User: The target is holo-[acyl-carrier-protein] synthase from an unclassified Hydrogenobaculum, and the starting design is a 91-residue minibinder.

Target sequence: MLGIDIIKNIRIAKALERFGYHFLNRVYTEYEINLCKMNVECLSGRFAAKEASIKAFSFLSIRRFSFRDFEVVKSKNGIPELRIKDAYINDFLKAQKLKPFISISHEKEFSVAVCYITKEERIC

Starting binder: MSREEKIAAIFDAIPLGQVRLFIYYGEAGQKWFNKLQRIADRVAAGESADSLLRALDRIEREAERDGSPQGRQAAEEARRIKDHVRELKRN

Predicted complex (target, then binder):
């Protein structure tokens, strides 16, 4: 199950200017707002990652997902990781042995993100 | 959900649709942004779920006929908003 999204960073800057905190509060968690502050590249990458996650999770046919169902955190190594806030969805993923992964990349004026949901079938 | 919570969910979905149109399509999405604003105004005016669904159906059909990427996005947003409006009919 795969989702991808690409966004112009300047469009996030313009959305902040036009919609202010209403945009931030509807899209991002408090953790993400505190992490990114007003850094446009940070916000753009997370916007794209959350959209990619919404697209990937739509294949599960559980319910509609929104931006705030997902939280993009920073791991110890500074790598962005997807966190799901909803306990029911976390229980569903565990029961189905599914794991979501994200990746974020930036090039000049753009942010690109993918979300990949795969089965936990491998023995390490 | 209470009726008030269902109405609040619609008021959250409309601005998110407007943000998507703005972020992905800028000025090319402005026509559709404005059409969604009129839906928000009609929700605030207390229009019935059936009236809102008919208006959203019209937006969706017009957006699909448009054939542009911003039109396809607007059609998707209209469908998302309709799902929330349908919850008002569940009394």
């Amino acid at each position: 199950m795969l989702g991808i999204d690409i966004i112009k960073n300047i469009r996030i800057a313009k959305a902040l200017e036009r919609f202010g905190y209403h945009f931030l509060n509807r899209v991002y968690t408090e953790y993400e707002i505190n992490l990114c502050k007003m850094n446009v590249e940070c916000l753009s990458g997370r916007f794209a990652a959350k959209e990619a996650s919404i697209k990937a999770f739509s294949f599960l046919s559980i319910r509609r997902f929104s931006f705030r169902d997902f939280e993009v955190v920073k791991s110890k190594n500074g790598i962005p990781e997807l966190r799901i806030k909803d306990a029911y969805i976390n229980d569903f993923l565990k029961a189905q042995k599914l794991k979501p992964f994200i990746s974020i990349s930036h090039e000049k004026e753009f942010s690109v993100a993918v979300c990949y949901i795969t089965k936990e079938e491998r023995i390490c | 959900m209470s009726r008030e919570e269902k109405i609040a969910a619609i008021f959250d979905a409309i601005p998110l649709g407007q943000v998507r149109l703005f972020i992905y399509y800028g000025e090319a999405g402005q026509k559709w942004f404005n059409k969604l604003q009129r839906i928000a105004d009609r929700v605030a005016a207390g229009e019935s779920a059936d009236s809102l669904l008919r208006a959203l159906d019209r937006i969706e059909r017009e957006a699909e006929r448009d054939g542009s990427p911003q039109g396809r996005q607007a059609a998707e947003e209209a469908r998302r908003i309709k799902d929330h409006v349908r919850e008002l009919k569940r009394n």

What is the site like?

Advisor: It is a mostly helical surface where the target's F19, F23, F47 and F67 lie among charged residues, including D5, R11, K14, R26 and E51. The binder meets it mainly through its first helix. All structures and binding effects here are computed, so experiments might show something different.

User: How does the V19W variant rank against the starting design?

Advisor: Above it in predicted binding. In the binder's first helix, V19 rests against the target's F19, F23 and F47. Tryptophan gives up F47 but keeps the other two and reaches the target's H22, R26 and V27. That wider coverage may outweigh the loss of contacts from binder L16 to target R26 and from binder F33 to target R18. V19W is carried forward.

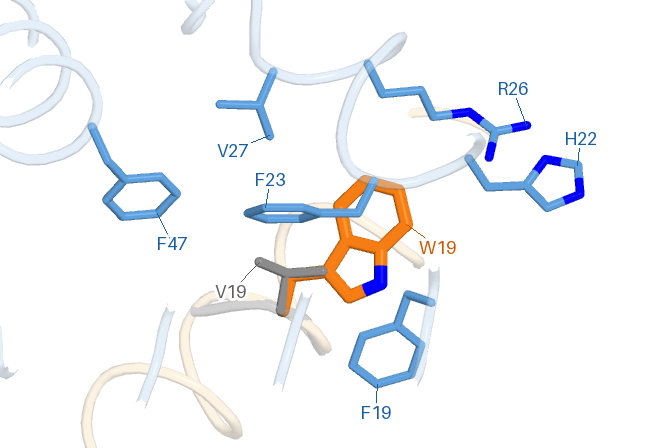
V19W, with the old side chain gray, the new one orange and target residues, including F19, H22, F23 and R26, blue. Dashes in these pictures mark polar contacts in a single prediction; the text goes by what most predictions agree on, which may be fewer bonds.

User: Summarise what P15F does to binding.

Advisor: Predicted binding is essentially unaltered. Binder P15, in the first helix, has no consistent partner in this design, while phenylalanine leans on the target's H22. That contact seems to add little here, and the replacement is not kept.

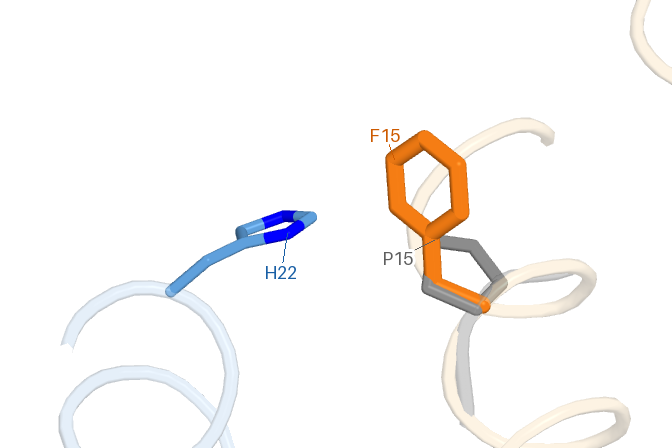
P15F beside the target's H22.

User: What happens when the binder carries Y24W?

Advisor: Binding is predicted to deteriorate sharply. Y24, in the binder's first helix, hydrogen bonds to the target's D5 and fits against D5, I7 and F47. The tryptophan variant cannot be placed reliably, so its contacts are unknown. Plausibly the larger ring, which lacks the hydroxyl, suits this spot poorly. Y24 stays.

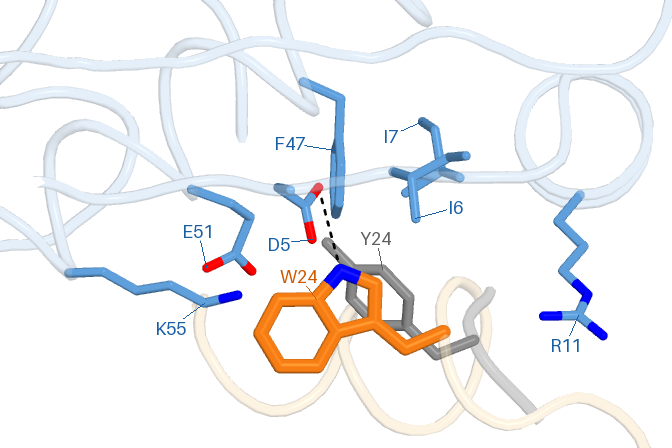
Y24W among target residues including D5, I7, F47 and E51.

User: Should G26Y bind worse than the best design so far?

Advisor: Yes, it is expected to bind far worse. G26, in a binder loop, only grazes the target's R11. Tyrosine reaches target K14, and binder Q30 gains a hydrogen bond to target R18. However, the binder's W19, R20 and I23 lose touch with the target's R26, F67 and A15, respectively, suggesting that the new ring unsettles the first helix. The variant is set aside.

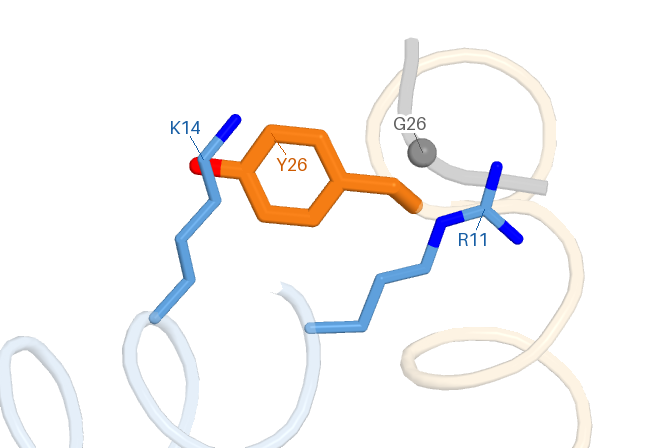
G26Y with the target's R11 and K14.

User: Is Y25D tolerated without loss of affinity?

Advisor: No, much of the predicted affinity is lost. Y25 ends the binder's first helix and only brushes the target's R11, and the aspartate variant has no dependable bound arrangement. So faint a contact does not explain the loss, though the ring may support the binder's own structure. Y25 is retained.

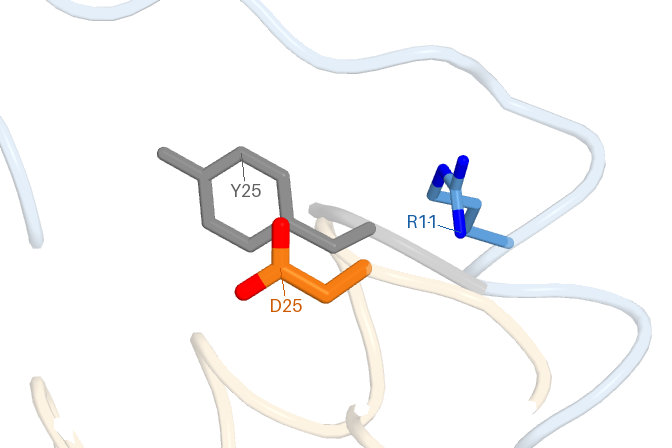
Y25D near the target's R11.

User: Would Y25F make the complex more or less stable?

Advisor: About equally stable, as modelled. Phenylalanine skims the target's R11 just as tyrosine does. Taken with the aspartate result, this suggests that the ring matters at binder position 25 while the hydroxyl is dispensable. The best design so far still carries only V19W.

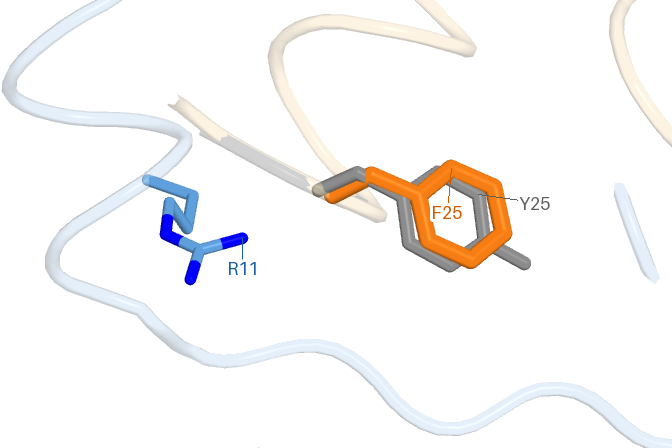
Y25F near the target's R11.

User: Where does G26A rank against the best design so far?

Advisor: Far below it in predicted binding. The loop glycine hardly meets the target's R11, and with alanine the binder has no trustworthy placement, so contacts offer no explanation. Glycine allows backbone shapes that other residues resist, which might contribute to the cost of both single replacements here. G26A is dropped.

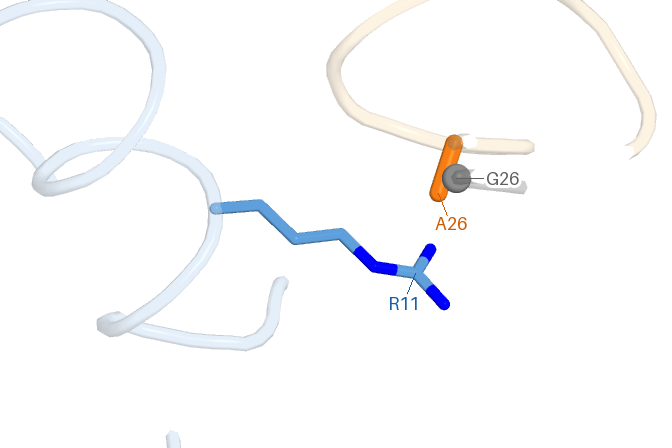
G26A next to the target's R11.

User: What is the binding consequence of F22M?

Advisor: Greatly reduced binding is predicted. From the first helix, binder F22 spreads across the target's K14, A15, R18 and F19. Methionine holds only F19, and binder I23 also loses target A15. A broad, rigid ring probably covers the hydrocarbon stretches of lysine and arginine better than a thin, flexible chain does. F22 stays.

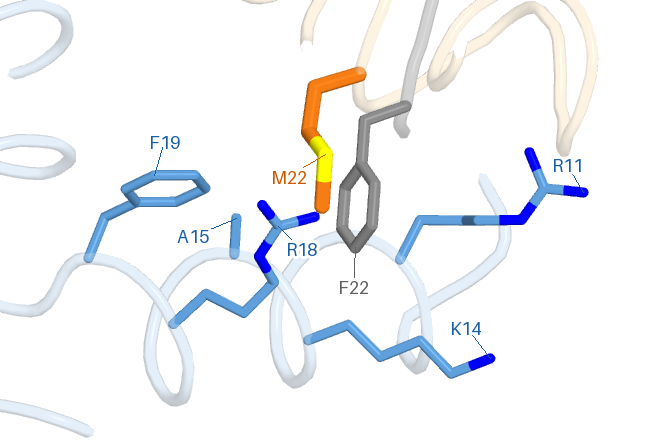
F22M with the target's R11, K14, A15, R18 and F19.

User: What happens to binding with L16F/R20F?

Advisor: It is expected to deteriorate severely. Both binder residues sit in the first helix and touch the target's F67, and R20 also lies against target E51 and forms a salt bridge with it. The variant's position on the target is uncertain. Removing the charge pair is a plausible cause, as is crowding by the new rings, but the replacements cannot be judged separately. Neither is kept.

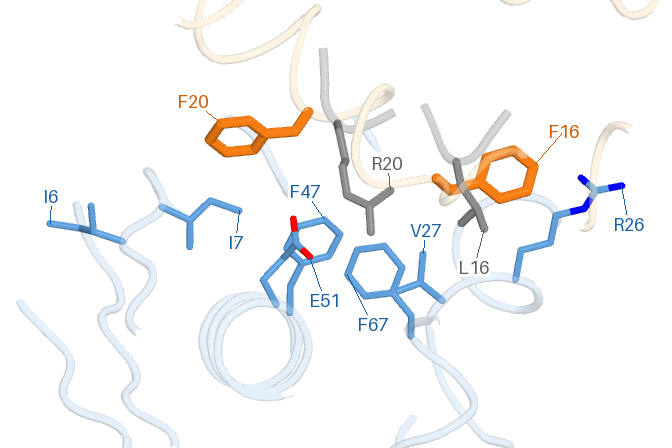
L16F/R20F laid onto the earlier design's pose, with target residues including R26, E51 and F67.

User: Should P15F/G26Y bind worse than the best design so far?

Advisor: No, it is predicted to bind better. Binder F15 meets the target's H22, where proline had no lasting contact. Binder Y26 goes beyond glycine's glancing touch, lying along the target's R11 and K14 and hydrogen bonding to K14.

Separately, P15F is neutral and G26Y is very harmful in the predictions, so the gain belongs to the combination. The contacts lost with G26Y alone survive here, perhaps because F15 steadies the helix. The best design so far becomes P15F/V19W/G26Y.

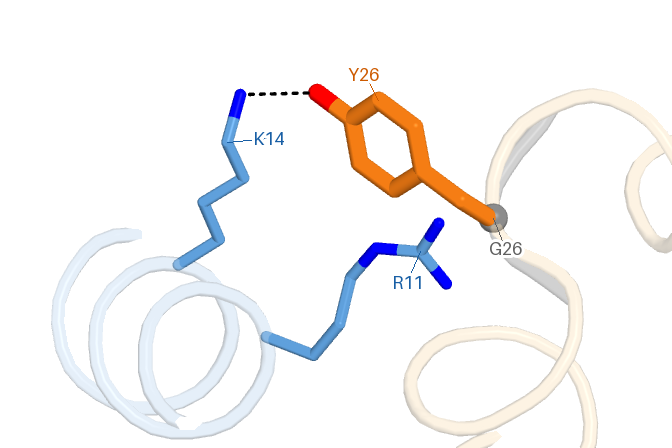
G26Y in the P15F/G26Y variant, with the target's R11 and K14.

User: Does the binder tolerate L16P/F22W without losing affinity?

Advisor: No, modelled affinity falls steeply. Binder position 16 still touches the target's F67, and position 22 still covers the target's K14, A15, R18 and F19, so the contacts do not account for it. Proline could disrupt the first helix, or tryptophan could fit awkwardly. Both replacements are discarded.

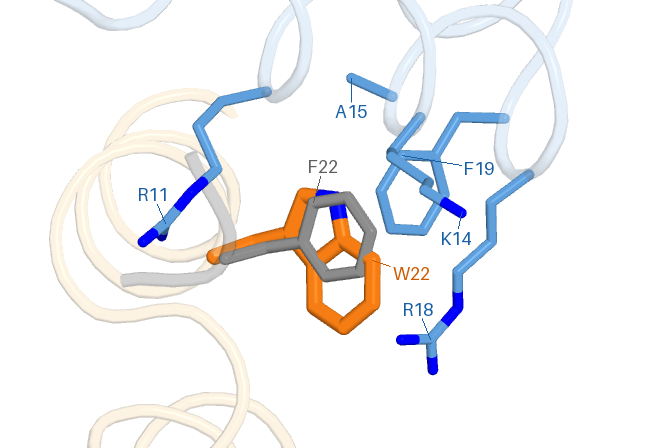
F22W in the L16P/F22W variant, with target residues including K14, A15, R18 and F19.

User: With Y26W, would the complex be more or less stable?

Advisor: Less stable, according to the prediction. Tryptophan in the binder loop still lies against the target's R11 and K14, but the hydrogen bond to K14 disappears, and binder I23 no longer nestles against R11. Tyrosine's smaller ring and its hydroxyl appear to suit this charged patch better, and Y26 remains.

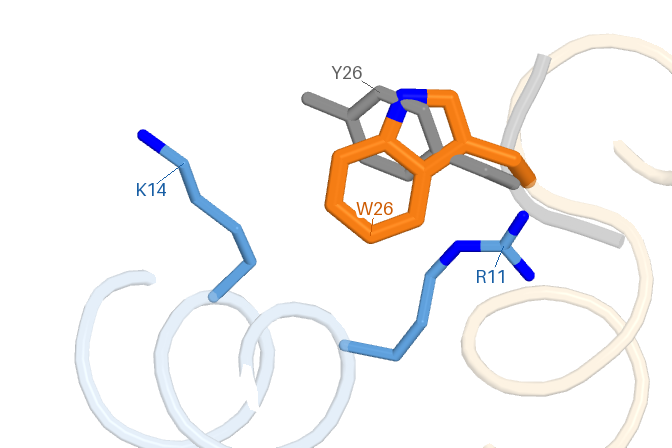
Y26W with the target's R11 and K14.

User: How should W19Y/Y24D be ranked?

Advisor: Far below the best design so far in computed binding. Binder Y19 keeps the target's F19, F23 and R26 and adds a hydrogen bond to R26, but lets go of H22 and V27. Binder D24 abandons tyrosine's contacts with target D5, I7 and F47 and puts a negative charge near target E51.

Elsewhere, binder F15 and I23 lose their packing against target H22 and R11, respectively, binder L16 gains target R26, and binder R79 approaches the similarly charged target R64. Repulsion and lost packing probably both contribute, though neither replacement is isolated. The variant is not kept.

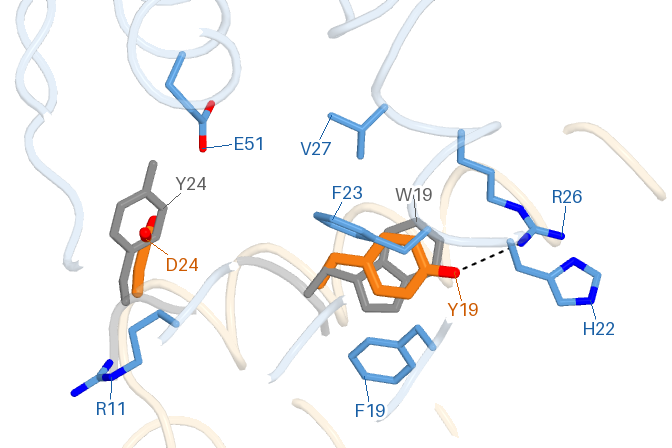
W19Y/Y24D with target residues including F19, F23, R26 and E51.

User: Sum up the effect of F15L/Y24F on binding.

Advisor: Predicted binding is much reduced. Leucine at binder position 15 touches the target's R26 instead of H22. Phenylalanine at 24 keeps target D5 and F47, and adds contact with E51 and a backbone hydrogen bond to R11, but loses I7 and the hydrogen bond to D5. The missing hydroxyl at 24, the missing ring at 15, or both could be responsible. Neither replacement goes forward.

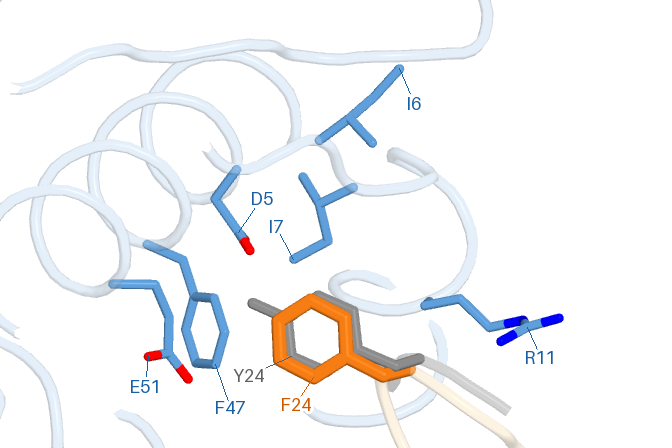
Y24F in the F15L/Y24F variant, with target residues including D5, I7, R11 and F47.

User: What happens when the binder carries W19V?

Advisor: Binding probably improves, by the prediction. Restoring valine gives up the target's H22, R26 and V27 and regains F47, while keeping F19 and F23. Binder F15 now extends onto target F19 and F23, and binder L16 recovers target R26, although binder I23 loses target I12.

Tryptophan seems useful while position 15 is proline, but once phenylalanine is there, the two rings may compete for one patch. W19V is kept, leaving P15F/G26Y as the best design so far.

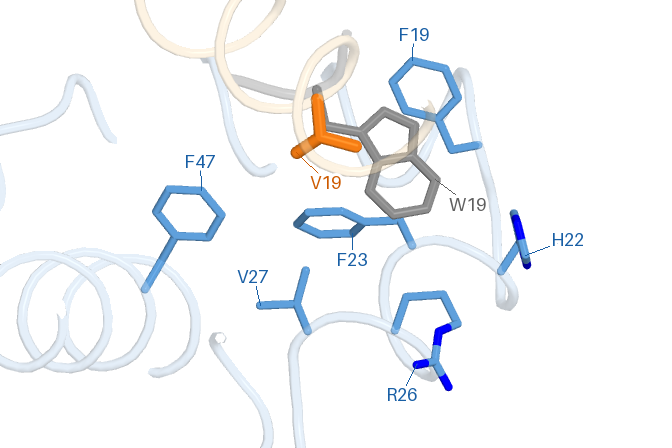
W19V with the target's F19, H22, F23, R26, V27 and F47.

User: Should D12G bind worse than that design?

Advisor: Yes, far worse in the prediction. D12, in the binder's first helix, forms a salt bridge with the target's R26, which glycine scarcely reaches. Binder I23 picks up target I7, but that apparently cannot offset the lost charge pair, and glycine may also loosen the helix. D12 stays.

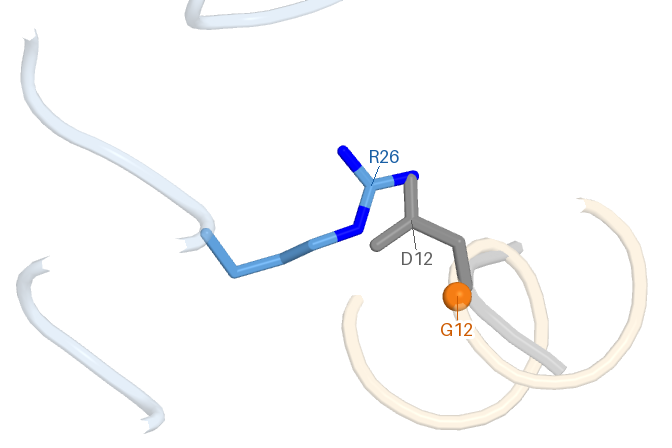
D12G beside the target's R26.

User: Is F15V tolerated without loss of affinity?

Advisor: No, a large loss is predicted. Binder F15 now spans the target's F19, H22, F23 and R26, whereas valine reaches only R26, and binder V19 also slips off target F47. Valine is probably too short to cover this aromatic patch, so F15 is retained.

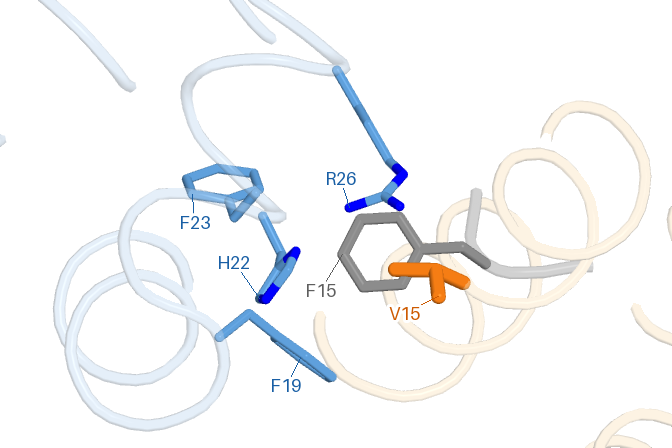
F15V with the target's F19, H22, F23 and R26.

User: Which design is best overall?

Advisor: The starting binder with P15F/G26Y. It is predicted to bind far better than the start, and its interface is modelled with confidence.

Final sequence: MSREEKIAAIFDAIFLGQVRLFIYYYEAGQKWFNKLQRIADRVAAGESADSLLRALDRIEREAERDGSPQGRQAAEEARRIKDHVRELKRN

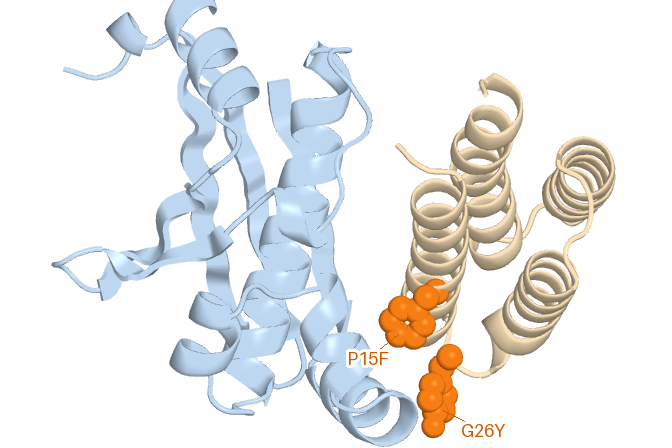
The final complex, with the target pale blue, the binder pale orange and the P15F and G26Y side chains as orange spheres.

User: What does this target want from a binder?

Advisor: The predictions favor a helix with a hydrophobic middle. Binder F15, V19 and I23 cover the target's cluster of F19, F23 and F47, binder L16 meets target R26 and F67, and binder F22 lays a ring across target K14, A15, R18 and F19. Tyrosine at binder position 26 is favored against target R11 and K14, but only alongside F15, and with both present, valine outranks tryptophan at 19.

Around that middle, the favored design pairs binder D12 with target R26, binder R20 with target E51, and the hydroxyl of binder Y24 with target D5. Binder F33, D83 and H84 add contacts that no variant tests.

The predictions argue against shrinking the rings at binder positions 15 and 22, removing the acid at 12, or putting tryptophan at 24 or 26. At 25 they accept tyrosine or phenylalanine but disfavor aspartate. Proline at 16, phenylalanine at 20 and an acid at 24 also look best avoided, though that evidence comes only from combined replacements.